# Antibody mutations against a TCTP domain-containing protein

The target is a TCTP domain-containing protein from Streptomycetaceae.

Target sequence: MMETPMKVYKDVFSGDELLSDSFPIKEDGICYVVEGKHSTRAAGLLDIGGTDGEEADSIGHTVLNVAEAHRLVATTYEKKNYTGHIKAYLKRITERLPADERIAWQQQAQERIEQVLADFDSYQFFTGESMDPEAMVVLMRTGKDGKTPFLYYIRHGLRAEAY

Starting antibody Fv, numbered sequentially along each chain: VH: QVQLVQSGAEVKKPGASVKVSCKASGYIFTLLKLEWVRQAPRQGLEWMGEIRPKKDEVRLNQKFKDRVTMTRDTSTSTVYMELSSLRSEDTAVYYCARFLPLFGEDYWGQGTLVTVSS VL: DIVMTQTPLSLSVTPGQPASISCRSSQSLLNSLGISLLYWYLHKPGQPPQLLIYEASDRASGVPDRFSGSGSGTDFTLKISRVEAEDVGVYYCMQRLQGRMTFGGGTKVEIK

Modelled complex:
């Protein structure tokens, strides 16, 4: 193939766009792993109450580039609620797989999610734009350098589309 | 398909040791822990311990910690359970098993009968 | 150490009739997520143990709906709404709190 169009990856349940190949994607077992980047954005507002000067709203906010690009919505989970969600979600994914692929996938998913739950407080959570409670929850945590965010997507919950 | 295939039945004398093997099918052998459970005629099911093959991490039932060794060979996808200083009470069927609690599923080997008699 | 006590030790049941097995733990089996880590197994002669119920009340894949589990914390019940010939065997409750597994003493179910 002489041309590779940009691929977008949509949630197989909600249809939300969660990821694209404009970010380098690595496979790690059942996950795509994406290195993100934080940046701080100053919020600028008109100076309504100022007397002299550039009294901009000094509220800074941190933006995660992948979340901004794909309109991911930050959310929170208690461990109990995440566990309930992921158990139901993984069963729905399993039902979509060919029968001869289910057991191998289940074993890999079991191991990955056990690792997530063992270190649960190190993760942050995002949904797609629709905030569908039964669709994928994208995981994020900081790498070994203490700065770089890494996002984790369950590969089998995504459908690649050319665009 | 996941299969756990165990070694054959053994007859041992008191004081001897027995080493039971459990071979897992597939290259995913190192991702999940394997459990060992025995069933004695009068004592029912009893957990002996578990091994995580990737890091060679072993947790044992305290009852057996001085007599049980669990090992693995990743090149053959096989775990081993060795029980030493055998007694007649160790006569049992020994099972290896793999559990998937997130999915409510488990997989068991066919069992290995170990008979300890003088 | 968690002690698991099953009652009765045995049941003789006419085919098509219900059966009920109780399991009691010496301490709560609730984990930090509020889930009771209590499991029911059927061990048939010549076969490995078969998981029937996980987490107190959820049926394992492929288990008929005539099997149901209930209870929380320390007191649990397995019910079979209509016992069939293939249900003969020894039923065990098992706990997995903190990764340690302890089985009850078993309940033998036979057909009259």
């Amino acid at each position: 193939m002489m041309e590779t169009p940009m691929k977008v990856y949509k949630d197989v349940f909600s249809g939300d766009e969660l990821l694209s190949d404009s970010f380098p994607i690595k496979e790690d077992g059942i996950c795509y792993v994406v290195e993100g980047k934080h940046s701080t954005r100053a919020a600028g507002l008109l100076d309504i109450g100022g007397t002299d000067g550039e009294e901009a709203d000094s509220i800074g906010h941190t933006v995660l580039n992948v979340a901004e690009a794909h309109r991911l919505v930050a959310t929170t989970y208690e461990k109990k609620n995440y566990t309930g969600h992921i158990k139901a979600y993984l069963k729905r994914i399993t039902e979509r797989l060919p029968a001869d692929e289910r057991i191998a996938w289940q074993q890999q998913a079991q191991e990955r999610i056990e690792q997530v739950l063992a270190d649960f407080d190190s993760y942050q959570f995002f949904t797609g734009e629709s905030m569908d409670p039964e669709a994928m929850v994208v995981l994020m945590r900081t790498g070994k350098d203490g700065k770089t965010p890494f996002l984790y997507y369950i590969r089998h919950g995504l459908r690649a589309e050319a665009y | 398909q996941v299969q756990l295939v165990q070694s054959g039945a053994e007859v041992k004398k008191p004081g001897a040791s027995v080493k039971v093997s459990c071979k897992a099918s597939g290259y995913i052998f190192t991702l999940l822990k394997l459990e060992w459970v025995r069933q004695a005629p009068r004592q029912g099911l009893e957990w002996m311990g578990e091994i995580r093959p990737k890091k060679d991490e072993v947790r044992l039932n305290q009852k057996f910690k001085d007599r049980v060794t669990m090992t693995r060979d990743t090149s053959t996808s096989t775990v081993y359970m060795e029980l030493s200083s055998l007694r007649s009470e160790d006569t049992a069927v020994y099972y290896c098993a793999r559990f998937l609690p997130l999915f409510g599923e488990d997989y068991w080997g066919q069992g290995t009968l170990v008979t300890v008699s003088s | 150490d968690i002690v698991m006590t099953q009652t009765p030790l045995s049941l003789s049941v006419t085919p098509g009739q219900p059966a009920s097995i109780s399991c009691r733990s010496s301490q709560s089996l609730l984990n930090s997520l509020g889930i009771s880590l209590l499991y029911w197994y059927l061990h048939k002669p010549g076969q490995p143990p078969q998981l029937l119920i996980y987490e107190a009340s959820d049926r394992a894949s492929g288990v008929p709906d005539r099997f149901s589990g209930s209870g929380s914390g320390t007191d649990f019940t397995l019910k079979i709404s209509r016992v069939e010939a293939e249900d003969v065997g020894v039923y065990y409750c098992m706990q997995r709190l903190q990764g340690r597994m302890t089985f009850g003493g078993g309940t033998k179910v036979e057909i009259k």

Every structure and effect on binding here is predicted by computer, not measured.

## The rim of the interface

What happens on changing heavy-chain arginine 52 to tyrosine and light-chain leucine 33 to threonine? The arginine forms a salt bridge with target Glu111, and the leucine lies against target Lys79, Lys80 and Thr83.

Prediction: The pair is predicted to be neutral, so the starting design remains the running best. The tyrosine only grazes Glu111, and the threonine keeps just Lys80. Heavy-chain Lys54 takes over the salt bridge, which may compensate.

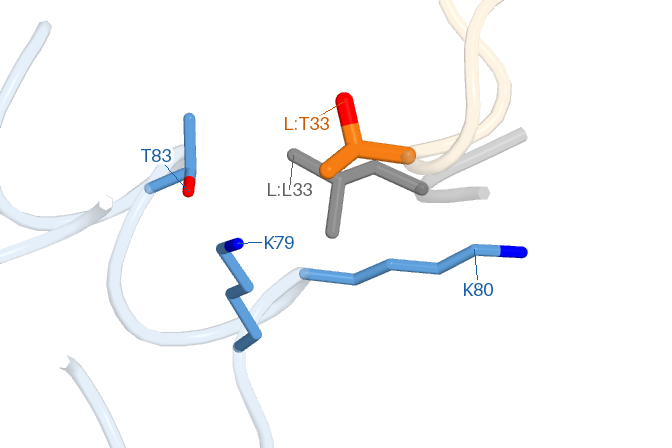
Light-chain leucine 33 (gray) to threonine (orange), with target Lys79, Lys80 and Thr83 (blue). Each close-up shows one of several predicted models, with close polar atoms joined by dashes; the discussion ignores those that don't recur across predictions.

What about heavy-chain glutamate 57 to isoleucine and glutamate 105 to aspartate? Glu57 has no steady target contact, while Glu105 brushes target Gln106.

Prediction: This mutant is predicted to bind far more weakly, and it cannot be reliably placed on the target. The sparse original contacts do not explain the loss.

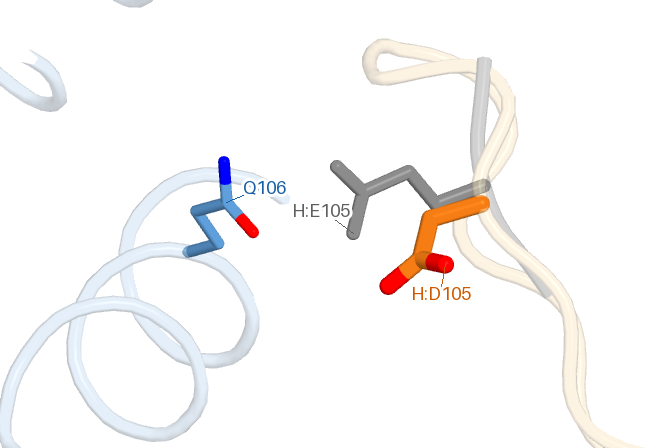
Heavy-chain glutamate 105 to aspartate, with target Gln106.

What follows from light-chain serine 32 to aspartate and leucine 33 to alanine? The serine has no lasting partner, and the leucine covers target Lys79, Lys80 and Thr83.

Prediction: The mutant is predicted to bind more tightly and becomes the running best. Asp32 forms a salt bridge with target Lys79, and Ala33 touches the same lysine. Light-chain Ile35 gains target Thr83, and heavy-chain Ile28 gains target Gln108. A negative charge plausibly suits this lysine-rich patch, though neither mutation is tested alone.

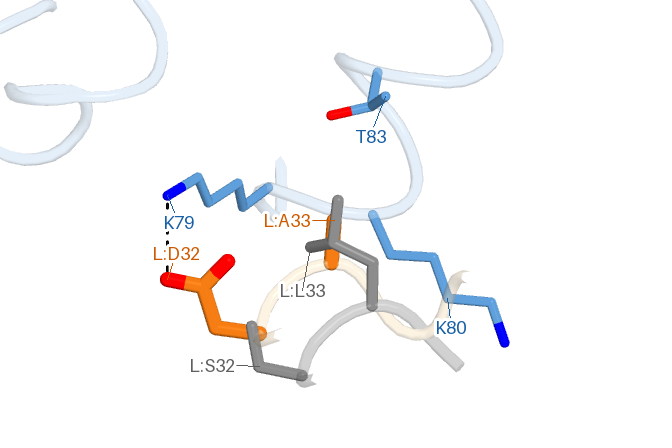
Light-chain serine 32 to aspartate and leucine 33 to alanine, with target Lys79, Lys80 and Thr83.

## Around target Gln110

How does the design respond to heavy-chain leucine 32 to phenylalanine and phenylalanine 103 to tyrosine? Leu32 touches target Gln107, Gln110 and Glu111, while Phe103 nestles among target Leu90, Gln106, Ala109 and Gln110.

Prediction: Binding is predicted to weaken greatly, with no dependable bound structure. Both side chains grow, so crowding is possible, and tyrosine's hydroxyl may be costly to bury.

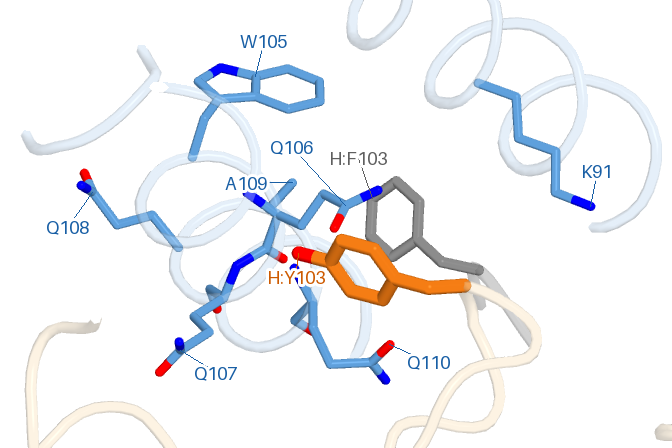
Heavy-chain phenylalanine 103 to tyrosine, overlaid on the earlier pose, with target residues including Trp105, Gln106, Ala109 and Gln110.

What comes of heavy-chain leucine 102 to proline and tyrosine 107 to phenylalanine? Leu102 contacts target Lys87, Gln110 and Ile113, with a backbone hydrogen bond to Gln110. Tyr107 skims target Ile103 and Gln106.

Prediction: The pair is predicted to be strongly deleterious, and no trustworthy complex emerges. Proline lacks both a backbone NH and leucine's reach, so it could cost the hydrogen bond and the packing. The lost tyrosine hydroxyl may also matter.

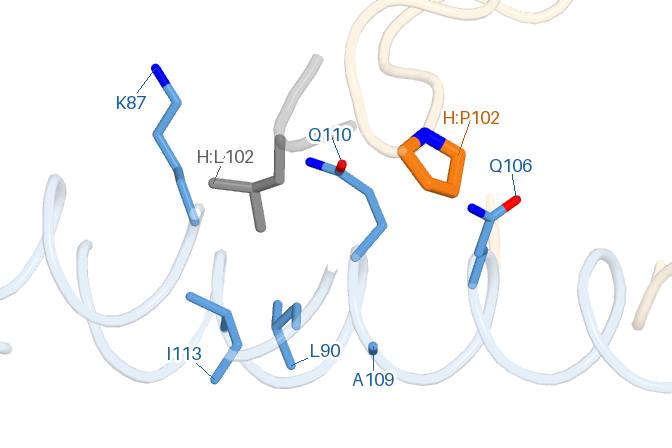
Heavy-chain leucine 102 to proline, overlaid on the earlier pose, with target residues including Lys87, Gln110 and Ile113.

What is the effect of heavy-chain arginine 52 to tyrosine and leucine 100 to serine? Arg52 now only grazes target Glu114, whereas Leu100 rests on target Gln107 and Gln110.

Prediction: Far weaker binding is predicted, with the antibody's placement uncertain. Because the tyrosine is tolerated in the first mutant, suspicion falls on the serine, probably too small to cover the two glutamines.

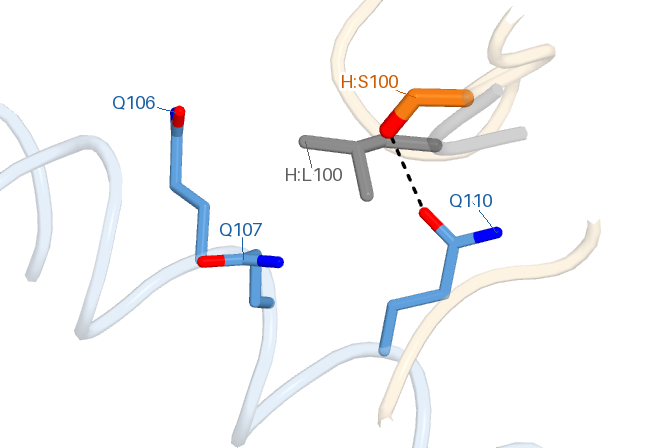
Heavy-chain leucine 100 to serine, with target Gln106, Gln107 and Gln110.

What happens with heavy-chain proline 101 to glycine and light-chain glycine 99 to proline? Pro101, in CDR-H3, sits against target Gln110. Gly99, in CDR-L3, has no steady target contact.

Prediction: These mutations are predicted to weaken binding sharply. Gly101 trades the packing for a backbone hydrogen bond to target Gln110, Pro99 finds no partner, and heavy-chain Leu32 loses target Glu111. Glycine may loosen one loop, or proline may distort the other.

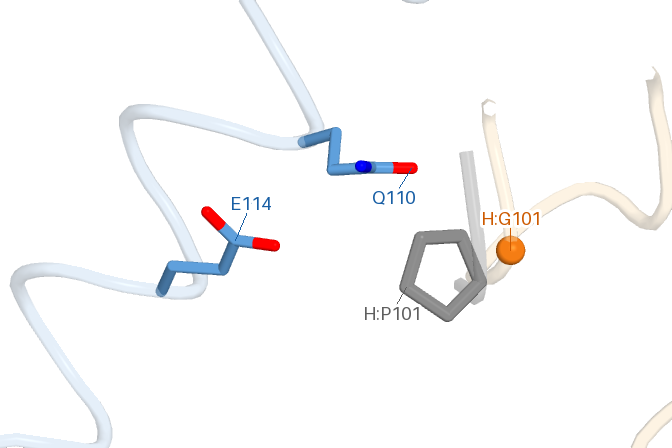
Heavy-chain proline 101 to glycine, with target Gln110 and Glu114.

What about heavy-chain glutamate 57 to isoleucine and proline 101 to arginine? Only the proline consistently touches the target, at Gln110.

Prediction: The mutant is predicted to bind much more weakly. Arg101 makes a backbone hydrogen bond to target Gln110 and a salt bridge with target Glu114, but CDR-H1 loses packing against target Gln108 and Gln110. The added bonds apparently cannot make up for the altered fit.

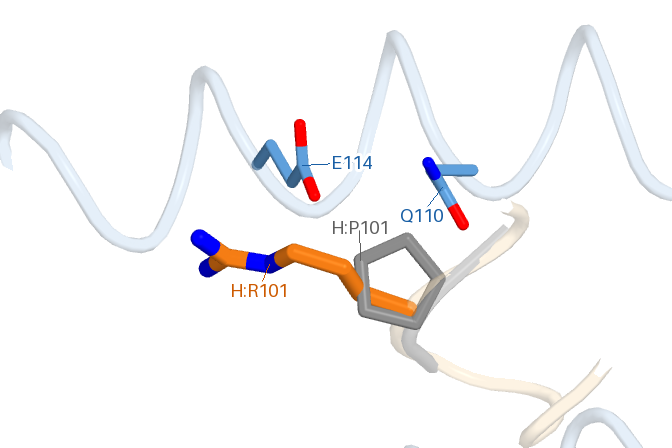
Heavy-chain proline 101 to arginine, with target Gln110 and Glu114.

How do heavy-chain proline 101 to methionine and light-chain glycine 99 to phenylalanine fare? The proline leans on target Gln110, while the glycine has no regular partner.

Prediction: They are predicted to be highly deleterious. Met101 makes a backbone hydrogen bond to target Gln110, and Phe99 gains no contact. With small, charged and hydrophobic replacements all accompanying losses, proline's constraint on the loop may be what counts.

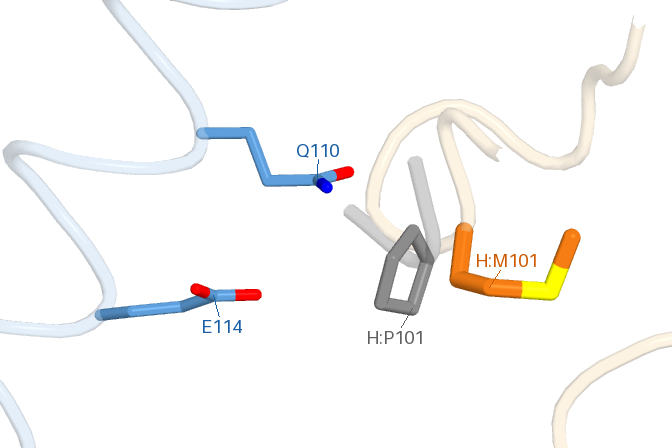
Heavy-chain proline 101 to methionine, with target Gln110 and Glu114.

## CDR-H1 and CDR-L1 alongside CDR-H3

What follows from heavy-chain leucine 31 to histidine and light-chain alanine 33 to serine? The leucine touches target Gln107, Gln108 and Glu111, and the alanine touches target Lys79.

Prediction: The pair is predicted to strengthen binding and is carried forward in the running best. His31 lies against target Glu111 and adds a backbone hydrogen bond to it. Ser33 only brushes target Lys79, Lys80 and Thr83, and heavy-chain Gln3 replaces Val2 against target Ile103. Polar side chains may suit these charged surroundings, although the credit cannot be divided.

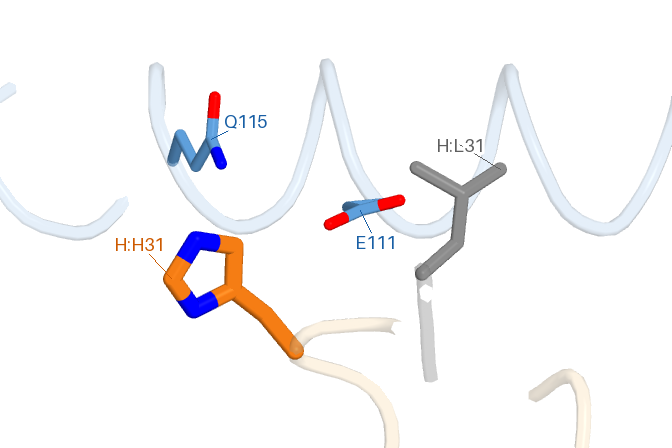
Heavy-chain leucine 31 to histidine, the earlier binder overlaid on the new pose, with target Glu111 and Gln115.

What comes of heavy-chain proline 101 to arginine and light-chain glycine 99 to arginine? The proline still meets target Gln110, and the glycine still lacks a steady contact.

Prediction: Binding is predicted to be far weaker. Arg101 makes a backbone hydrogen bond to target Gln110, Arg99 has no stable partner, and heavy-chain His31 loses its hold on target Glu111. This suggests a disturbance spreading between loops.

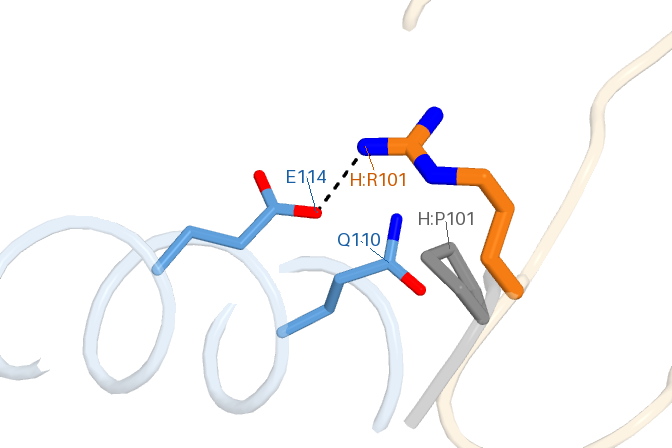
Heavy-chain proline 101 to arginine, with target Gln110 and Glu114.

What is the effect of heavy-chain histidine 31 to leucine and proline 101 to arginine? The histidine has packing and a backbone hydrogen bond with target Glu111, and the proline contacts target Gln110.

Prediction: This combination is predicted to weaken binding greatly. Leu31 regains target Gln107 and Gln108 while touching Glu111, and Arg101 bonds to target Gln110 and Glu114. However, heavy-chain Arg98 loses its hydrogen bond to target Gln107. Given the earlier mutants, removing the proline is the likelier main cause.

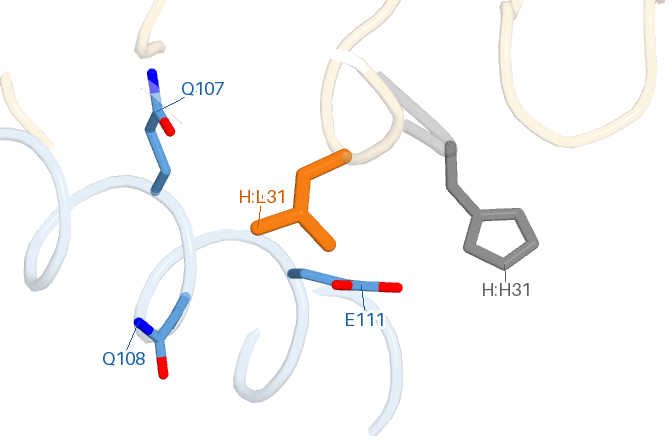
Heavy-chain histidine 31 to leucine, the earlier binder overlaid on the new pose, with target Gln107, Gln108 and Glu111.

What happens with heavy-chain valine 58 to threonine and light-chain serine 33 to alanine? The valine has no lasting target contact, and the serine lightly touches target Lys79, Lys80 and Thr83.

Prediction: The mutant is predicted to bind more weakly. Ala33 settles against target Thr83, Thr58 gains no partner, and heavy-chain Gln3 leaves target Ile103. These small shifts offer no clear explanation.

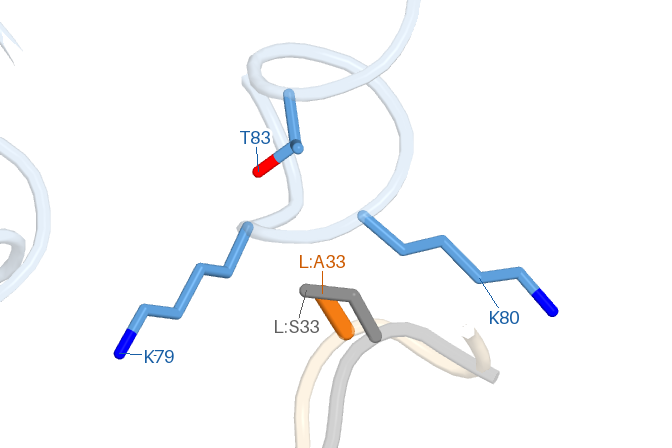
Light-chain serine 33 to alanine, with target Lys79, Lys80 and Thr83.

What about heavy-chain proline 101 to aspartate and light-chain serine 33 to arginine? The proline rests on target Gln110, while the serine skims target Lys79, Lys80 and Thr83.

Prediction: The pair is predicted to be deleterious, though less so than the previous Pro101 mutants. Asp101 makes a backbone hydrogen bond to target Gln110, and Arg33 stretches across target Lys79, Thr83 and Leu117. That extra packing might partly offset losing the proline.

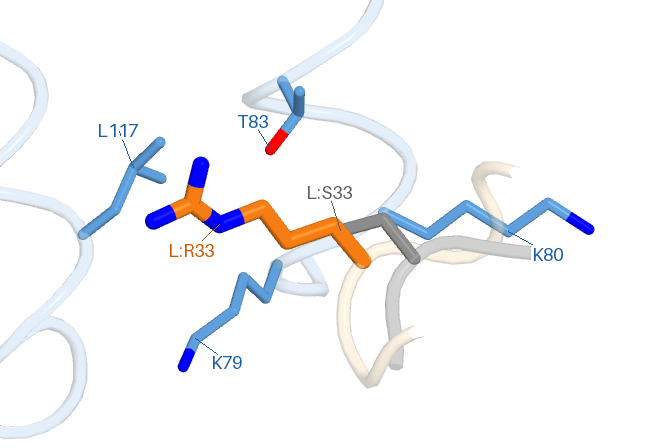
Light-chain serine 33 to arginine, with target Lys79, Lys80, Thr83 and Leu117.

How do heavy-chain phenylalanine 103 to tyrosine and light-chain glutamate 55 to threonine fare? The phenylalanine sits among target Leu90, Trp105, Gln106, Ala109 and Gln110. The glutamate forms a salt bridge with target Lys87.

Prediction: Much weaker binding is predicted, without a reliable bound arrangement. Both mutants carrying Tyr103 behave this way, suggesting that its partly hydrophobic site disfavors a hydroxyl. Threonine also cannot keep the salt bridge, so either mutation could be responsible.

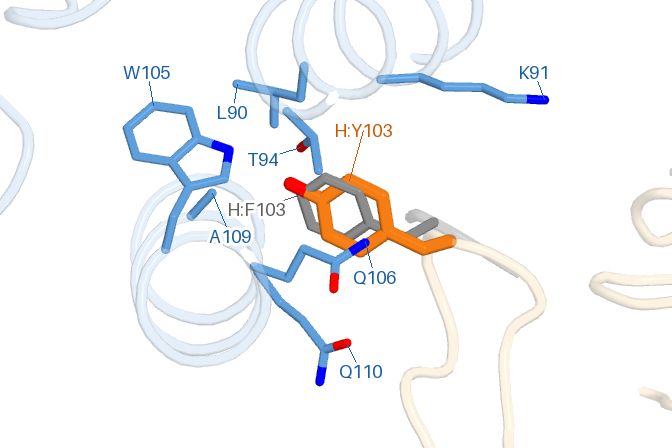
Heavy-chain phenylalanine 103 to tyrosine, with target residues including Leu90, Trp105, Gln106, Ala109 and Gln110.

What follows from heavy-chain histidine 31 to glutamine and leucine 32 to isoleucine? His31 holds target Glu111, and Leu32 spans target Gln107, Gln110 and Glu111.

Prediction: The mutations are predicted to be strongly deleterious. Gln31 hydrogen-bonds to target Gln107 and Glu111, but Ile32 keeps only Gln107, which loses contacts with heavy-chain Arg98 and Leu100. Isoleucine branches closer to the backbone than leucine and may fit this helix less well.

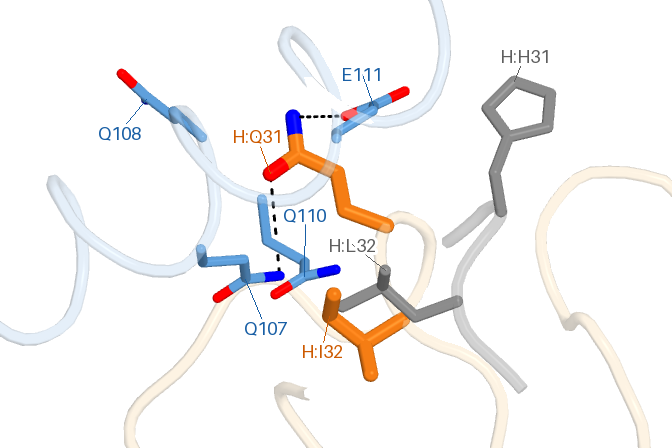
Heavy-chain histidine 31 to glutamine and leucine 32 to isoleucine, the earlier binder overlaid on the new pose, with target Gln107, Gln108, Gln110 and Glu111.

What comes of heavy-chain proline 101 to arginine and light-chain serine 33 to alanine? The proline touches target Gln110, and the serine grazes target Lys79, Lys80 and Thr83.

Prediction: This mutant is predicted to bind far more weakly. Ala33 sits more snugly on that patch, and Arg101 again bonds to target Gln110 and Glu114, but heavy-chain His31 loses target Glu111. An altered CDR-H3 shape is again a plausible cause.

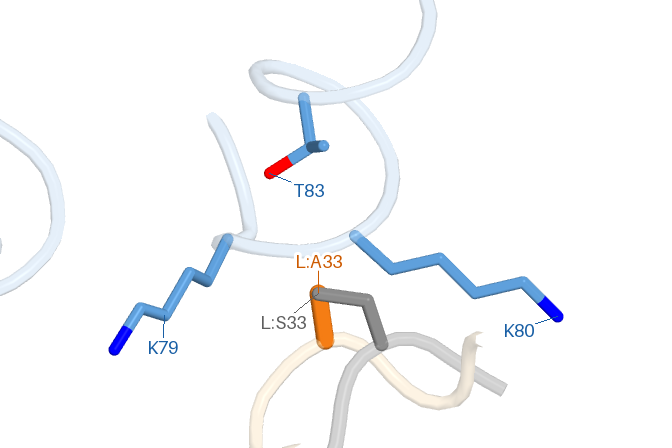
Light-chain serine 33 to alanine, with target Lys79, Lys80 and Thr83.

## The whole interface

The best design overall carries heavy-chain leucine 31 to histidine, light-chain serine 32 to aspartate and light-chain leucine 33 to serine. It is predicted to bind far more tightly than the starting design, with a confidently modelled interface.

Final sequence: VH: QVQLVQSGAEVKKPGASVKVSCKASGYIFTHLKLEWVRQAPRQGLEWMGEIRPKKDEVRLNQKFKDRVTMTRDTSTSTVYMELSSLRSEDTAVYYCARFLPLFGEDYWGQGTLVTVSS VL: DIVMTQTPLSLSVTPGQPASISCRSSQSLLNDSGISLLYWYLHKPGQPPQLLIYEASDRASGVPDRFSGSGSGTDFTLKISRVEAEDVGVYYCMQRLQGRMTFGGGTKVEIK

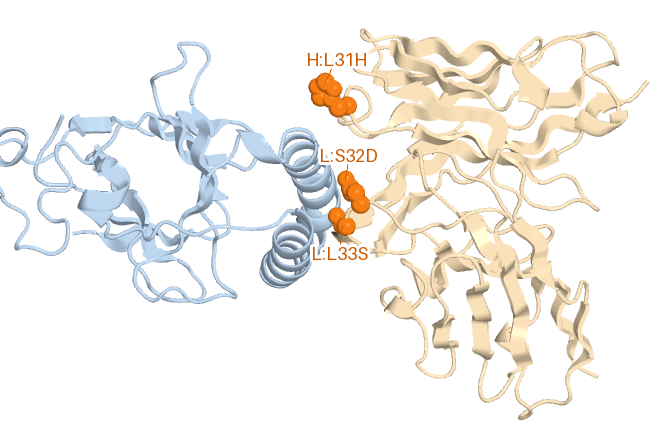
The final complex, with the target pale blue, the antibody pale orange and side chains that differ from the start as orange spheres.

The predictions favor a hydrophobic CDR-H3 against the target helices, with heavy-chain Leu100, Pro101, Leu102 and Phe103 gathered around target Gln110 and supported by heavy-chain Leu32. Beside this core, they favor heavy-chain His31 at target Glu111 and hydrogen bonds from heavy-chain Arg98 and Tyr107 to target Gln107.

At the target's lysines, the favored light-chain partners are acidic or polar: Asp32 for target Lys79, Glu55 for target Lys87 and Tyr54 for target Lys91, with a small serine at light-chain position 33.

Because the mutations come in pairs, single-position lessons remain inferences. In the heavy chain, the predictions argue against replacing Pro101, shrinking Leu100, putting proline at 102, adding a hydroxyl to Phe103 or reshaping Leu32. They favor preserving this fitted core over gaining a hydrogen bond or salt bridge at its expense.